# Side-chain changes in a minibinder against ribosomal protein bL21

The binder covered a surface made mostly of β-strands, with adjoining loops, on the large ribosomal subunit protein bL21 from Blattabacterium. Aliphatic and aromatic side chains lay there alongside several polar and charged ones. All structures and binding outcomes described here were computed, and none was measured.

Target sequence: MTYAIANIKNKQFKLIENQYIYVPHVSSNVGEIILLDQVFLFHKEGELFLGNPFLEEINVKIEVLQHVKGKKIIIFKKKRRKGYQVKNGFRPLFSKIKIISFLEKKQEKK

Starting design, a minibinder of 64 residues: QGEKMSEEETKKLLNKYRERFKEILPPKELEKVMKEIYIVLKHLNRDIQKEVIEDIFEFYKENQ

Co-folded model of the target and the binder:
């Protein structure tokens, strides 16, 4: 199985080709292709690449499919001994993305 | 989930796998591999760390 571990909006995700995942909202438009360059690890059948901390030779090509709001989350805080209760509503933003492919850059000879 | 592990928690996890790696790696390679894994792990969330180190171990086990 081929996969990469990469940063998307400061969260780490295991990315598999042709997978659909929800990530924190990205500012790109629906239909746009993004190259992820903060790749920590790339596992290819028979090969394993570990970054220090990033692999410079690997990018992950993704497509933004849609932007969605998550379900409303009630944040409930209770202050002890005061009977204090606070309820706040919050709907986090997410982007649905597709993992298109892994791009392996060829290094020039040195 | 998405919570970063402390350096101590990361080293503890790596130490748990150290004995397993010792059984499948040449002694000269063990410390090199442990360092390489640590450099990656220290940047990963708790859930991802555990999955990643198991995957790395299985890779070396299958390719020894």
């Amino acid at each position: 199985m081929t996969y990469a571990i990469a940063n998307i909006k400061n969260k780490q995700f295991k990315l598999i080709e042709n997978q659909y995942i929800y990530v924190p909202h990205v500012s790109s438009n629906v239909g746009e292709i993004i190259l992820l360059d903060q790749v920590f690890l790339f596992h290819k059948e028979g090969e394993l690449f570990l970054g220090n901390p990033f692999l410079e030779e690997i990018n992950v090509k993704i497509e933004v499919l849609q932007h969605v709001k998550g379900k409303k989350i009630i944040i409930f805080k209770k202050k002890r001994r005061k009977g204090y209760q606070v309820k706040n509503g919050f709907r986090p933003l997410f982007s649905k993305i597709k993992i298109i492919s892994f791009l392996e850059k060829k290094q020039e000879k040195k | 989930q998405g919570e970063k592990m402390s350096e101590e928690e990361t080293k503890k996890l790596l130490n748990k796998y150290r004995e397993r790696f010792k059984e499948i790696l040449p002694p000269k390679e063990l410390e090199k591999v442990m360092k390489e894994i640590y450099i990656v792990l220290k940047h990963l969330n708790r859930d991802i760390q555990k999955e990643v180190i198991e995957d790395i171990f299985e890779f070396y086990k299958e390719n020894q």

The starting design met the target through helix 2, helix 3 and the loop between them. Each variant was made from, and compared with, the best design so far.

## 1. V40->W and H43->L

Per the model, V40->W with H43->L probably lowered affinity greatly. On binder helix 2, V40 had rested against target L50, and H43 against target F40 and P53. The variant could not be placed reliably on the target. Tryptophan may have been too bulky, or the histidine ring may have been missed, but the two effects were not separated.

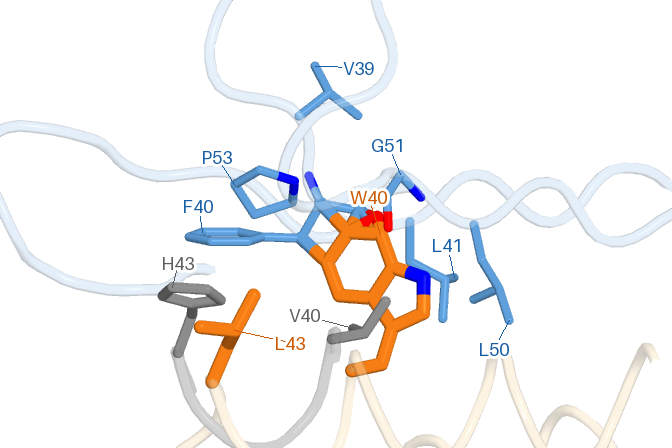
V40->W and H43->L near target F40, L50 and P53, with old side chains in gray, new ones in orange and target residues in blue. Only one of the repeated predictions is pictured each time, with dashes for its possible hydrogen bonds; the description keeps to bonds found in a majority of the models.

## 2. H43->Q and F59->N

Scoring H43->Q with F59->N suggested poorer binding. Glutamine kept the contacts with target F40 and P53. On binder helix 3, F59 had covered target G46, E47 and L48. Asparagine still touched L48 and hydrogen-bonded to target H43 and the G46 backbone, which binder N63 also engaged. These new bonds may not have repaid the loss of aromatic packing, although either change could have been responsible.

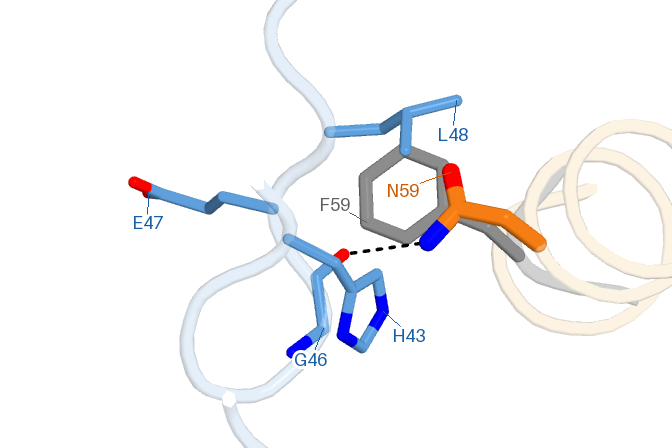
F59->N near target H43, G46, E47 and L48.

## 3. L44->A

L44->A was likely a major setback for predicted binding. In the binder loop, L44 had lain against target Q12 and F40, and with alanine no dependable binding arrangement emerged. The leucine probably supplied a hydrophobic anchor that a methyl group was too short to replace.

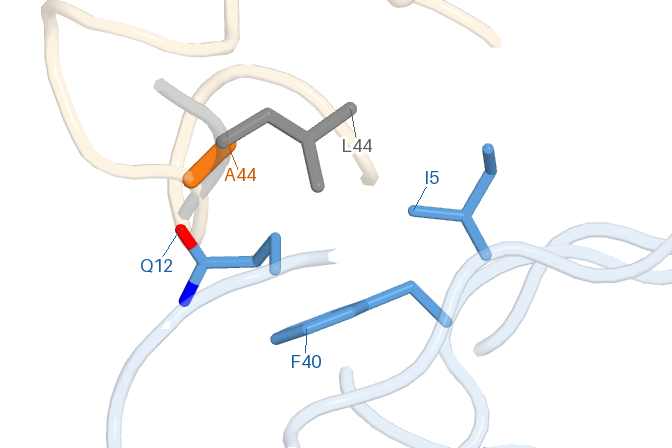
L44->A near target I5, Q12 and F40.

## 4. I39->L

Weaker binding was computed for I39->L. On binder helix 2, isoleucine had packed against target N52, whereas leucine only grazed it. Because the two are isomers, the branching of the side chain appeared to matter here.

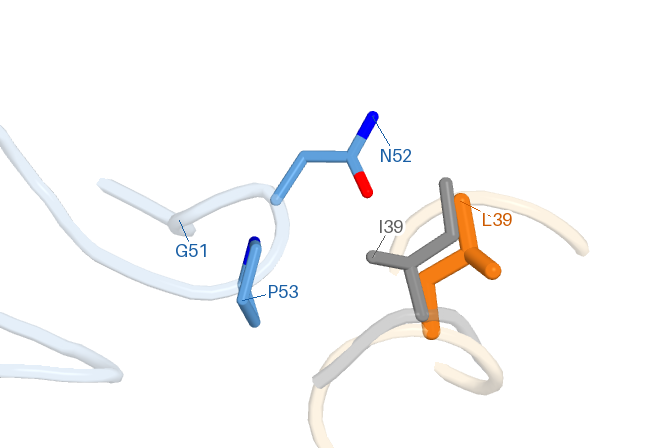
I39->L beside target G51, N52 and P53.

## 5. V40->A and F59->Y

According to the model, V40->A with F59->Y probably reduced affinity. Alanine still reached target L50, while tyrosine lay against target E47 and L48 and hydrogen-bonded to the G46 backbone. Elsewhere, binder D55 lost its salt bridge to target K14. That loss or the smaller nonpolar surface of alanine may have contributed, but neither change was tested alone.

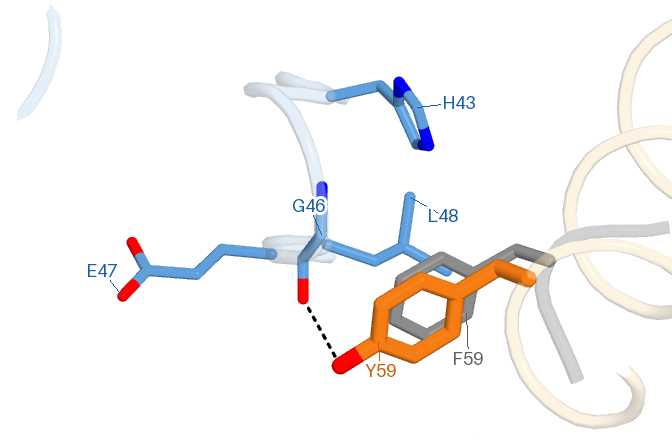
F59->Y beside target H43, G46, E47 and L48.

## 6. H43->F and D55->V

Scoring H43->F with D55->V pointed to poorer binding. Phenylalanine retained the contacts with target F40 and P53. On binder helix 3, valine gave up the aspartate's hydrogen bond to target Y3 and salt bridge to K14, and packed against Y3 and L41. Binder V40 and I56 gained contacts with target F40 and L50, respectively. Valine's lack of contact with K14 or its low helix propensity may have been costly, though the phenylalanine could not be ruled out.

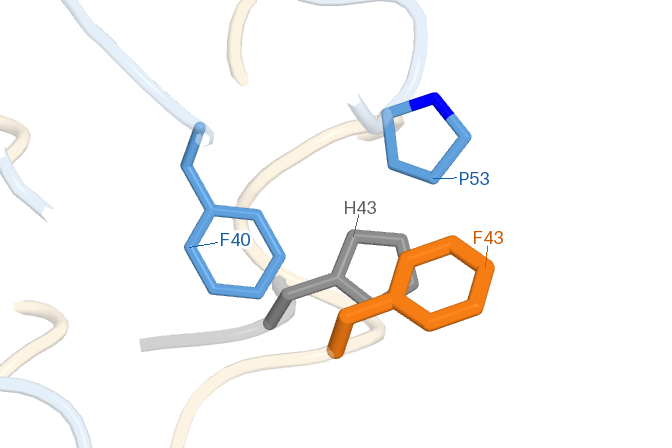
H43->F beside target F40 and P53.

## 7. I37->E and L44->K

I37->E with L44->K was predicted to be a severe setback. On binder helix 2, I37 had only brushed target L50, while binder L44 had packed against target Q12 and F40. No reliable complex was obtained. Both changes replaced hydrophobic side chains with charged ones, and a charge beside target F40 was a plausible, unproven cause.

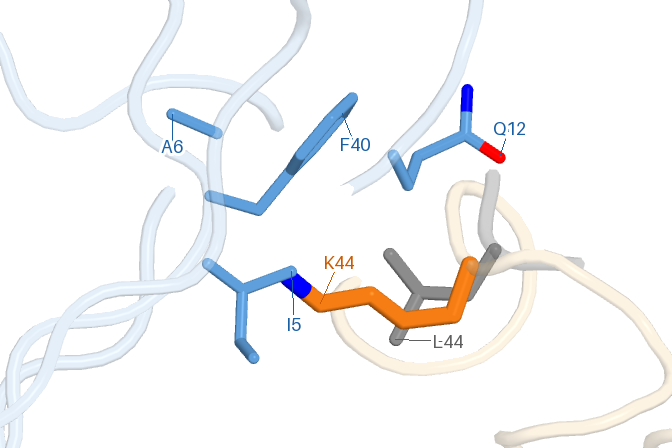
L44->K near target I5, Q12 and F40, with the variant laid onto the earlier design's pose.

## 8. F59->H

Essentially unaltered binding was computed for F59->H. Histidine kept the packing against target E47 and L48 but not G46, and binder H43 gained a backbone hydrogen bond to target Q12. A smaller, more polar ring seemed adequate here, but the change was not kept.

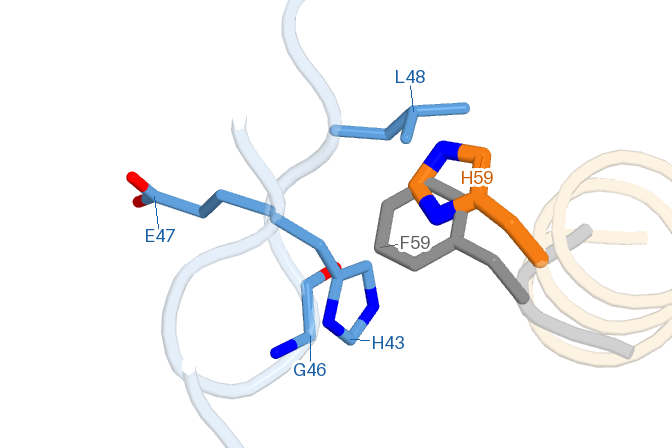
F59->H near target H43, G46, E47 and L48.

## 9. I37->M and I48->R

Per the model, I37->M with I48->R probably lowered affinity sharply. Methionine, like isoleucine, scarcely reached target L50. On binder helix 3, I48 had sat against target I5, whereas arginine only skimmed I5, Q12, F13 and K14. Binder N45 lost its backbone hydrogen bond to target Q12 and binder E51 its packing against K14, although binder F59 gained contact with target H43. These shifts implicated the long, charged arginine without isolating it.

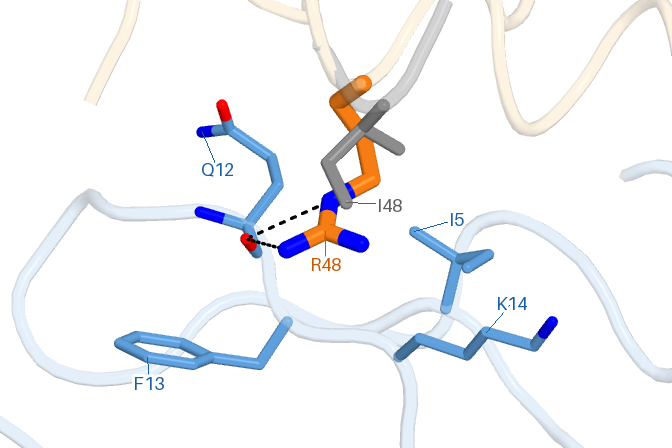
I48->R near target I5, Q12, F13 and K14.

## 10. N45->H and D55->L

Scoring N45->H with D55->L suggested better binding. In the binder loop, histidine preserved the backbone hydrogen bond to target Q12. Leucine gave up the aspartate's polar bonds but packed against both target Y3 and K14. Binder I56 and F59 gained contacts with target L50 and H43, respectively, while binder E51 stopped packing against K14. Leucine favors helices and may have suited the tyrosine ring and the lysine's hydrocarbon chain, but the credit could not be divided. Both changes were carried forward in the best design so far.

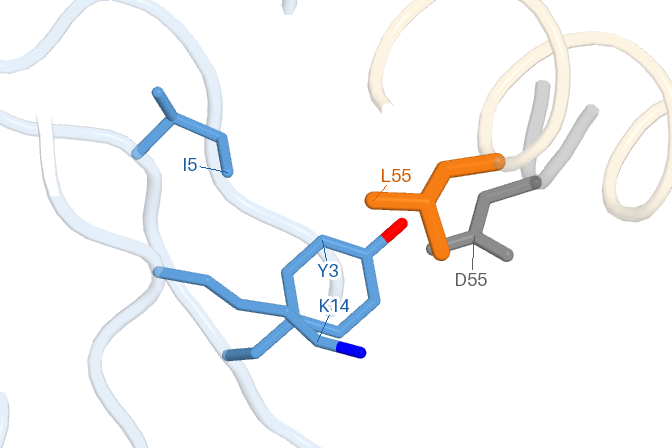
D55->L near target Y3, I5 and K14.

## 11. F59->H

On this new background, F59->H was likely a wash for predicted binding. Histidine lay against target H43, E47 and L48 and lost the packing against G46. As in variant 8, either flat ring appeared to serve, and phenylalanine was retained.

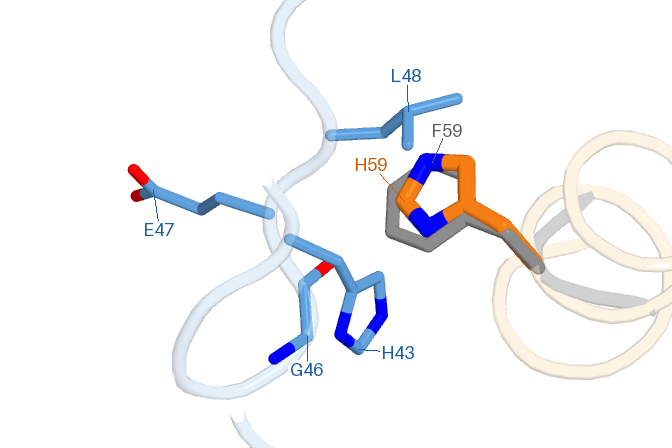
F59->H beside target H43, G46, E47 and L48.

## 12. E36->K and I56->Y

Much weaker binding was computed for E36->K with I56->Y, and the model found no trustworthy placement. Binder E36, on helix 2, had made only marginal contact with target L50, whereas I56, on helix 3, had nestled among target L41, L48 and L50. Tyrosine may have overfilled this leucine cluster, although the charge reversal could also have mattered.

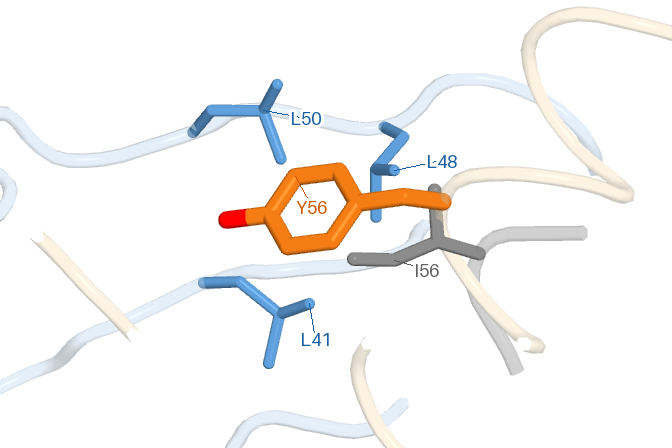
I56->Y near target L41, L48 and L50.

## 13. I37->P and F59->W

The model indicated that I37->P with F59->W probably cut affinity substantially. Proline packed against target L50, while binder V40 switched from L50 to target F40. Tryptophan contacted target G46 and L48 and hydrogen-bonded to the G46 backbone, but no longer lay against target H43 or E47. Proline lacks a backbone amide hydrogen and may have distorted helix 2, though the larger ring may have shared the blame.

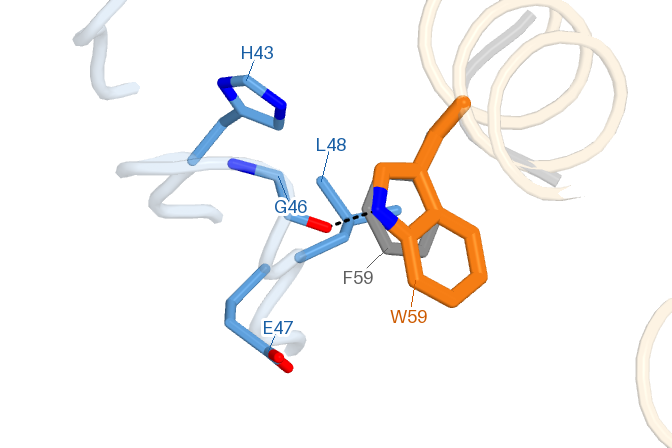
F59->W near target H43, G46, E47 and L48.

## 14. V33->L

Scoring V33->L suggested better binding. On binder helix 2, valine had made no persistent target contact. Leucine lightly touched target L50, and binder V40 gained packing against target F40. So faint a direct contact hardly explained the gain, and leucine may also have steadied or repositioned the helix. This variant became the best design so far.

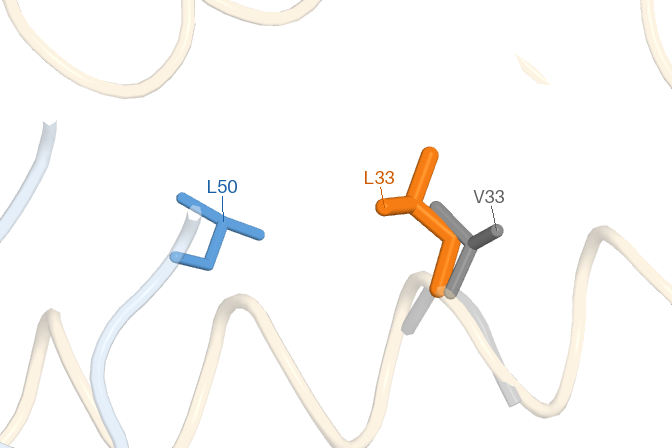
V33->L near target L50.

## 15. E23->Q and I37->L

E23->Q with I37->L was predicted to be a wash. Binder position 23, on helix 1, had no lasting target contact with either residue, and position 37 still only grazed target L50. Binder H45 gained a hydrogen bond to target Q12, while binder I48 and L55 lost packing against target F13 and K14, respectively. These effects may have offset one another, and neither change was kept.

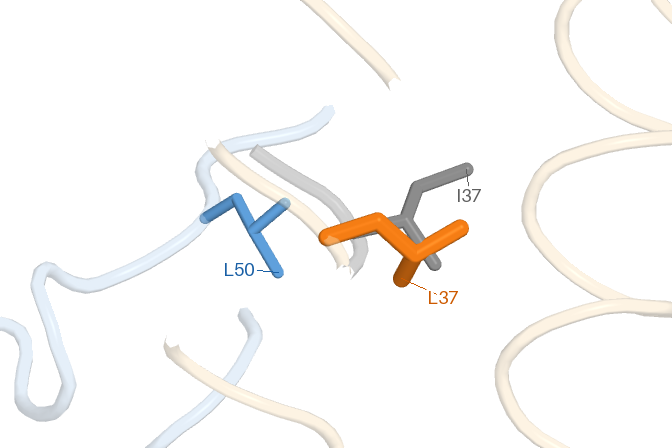
I37->L near target L50.

## 16. L44->N

Far weaker binding was computed for L44->N. Leucine had packed against target Q12 and F40, but the asparagine variant had no dependable position on the target. Asparagine is branched like leucine but polar, so hydrophobic character appeared to matter as well as reach.

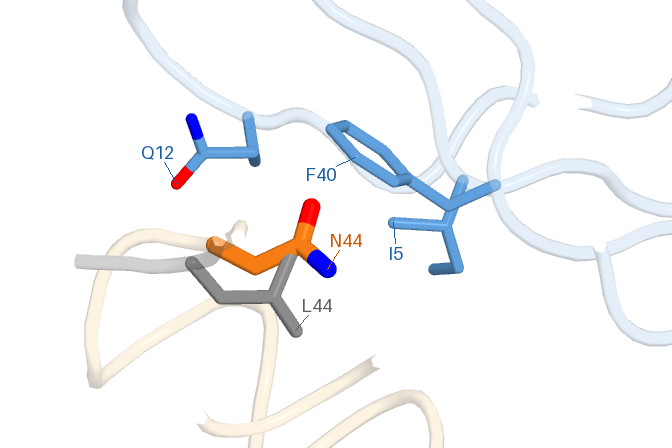
L44->N near target I5, Q12 and F40, with the variant laid onto the earlier design's pose.

## 17. L44->R

Per the model, L44->R probably lowered affinity greatly, and again no reliable complex emerged. Arginine had ample length, but its charged end presumably suited the site beside target F40 and Q12 poorly.

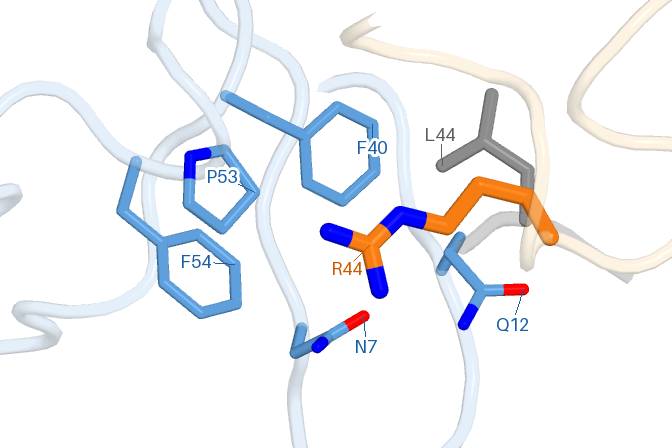
L44->R near target N7, Q12, F40, P53 and F54.

## The final design and the target's preferences

The best design overall was variant 14, which carried V33->L, N45->H and D55->L. It was predicted to bind far better than the starting design, and its interface was modelled with confidence.

Final sequence: QGEKMSEEETKKLLNKYRERFKEILPPKELEKLMKEIYIVLKHLHRDIQKEVIELIFEFYKENQ

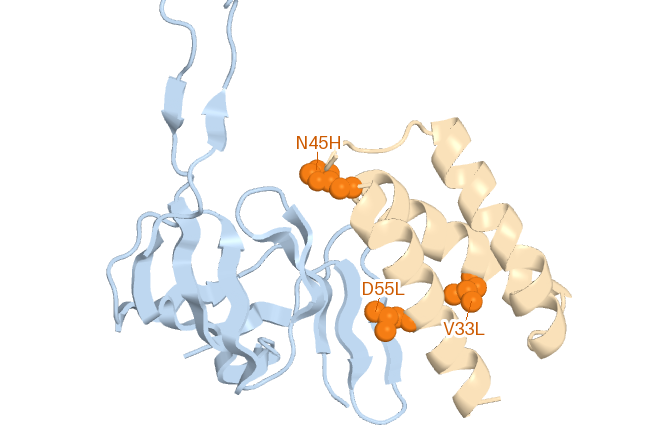
The final complex, with the target in pale blue, the binder in pale orange and the side chains from V33->L, N45->H and D55->L as orange spheres.

The predictions favored a largely hydrophobic binder face with closely fitting side chains. The clearest preference was for leucine at binder position 44, against target Q12 and F40, where alanine, asparagine and arginine each caused a large predicted loss. Next to it, position 45 held target Q12 through a backbone hydrogen bond with either asparagine or histidine.

On helix 2, the predictions preferred isoleucine over leucine at position 39, beside target N52, and leucine over valine at the peripheral position 33. Binder V40 and H43 together covered target F40, L50 and P53. On helix 3, the favored design placed aliphatic side chains along the target's strands: I48 against Q12 and F13, V52 against I5, L55 against Y3 and K14, and I56 among L41, L48 and L50. Position 59 accepted either phenylalanine or histidine.

The predictions argued against small, polar or charged residues at binder position 44. Less certainly, because these changes came in pairs, they also disfavored arginine at 48, large aromatics at 40 or 56, and proline within helix 2. No variant that added hydrogen bonds at position 59 improved predicted binding, whereas one that exchanged the polar bonds at position 55 for leucine packing did.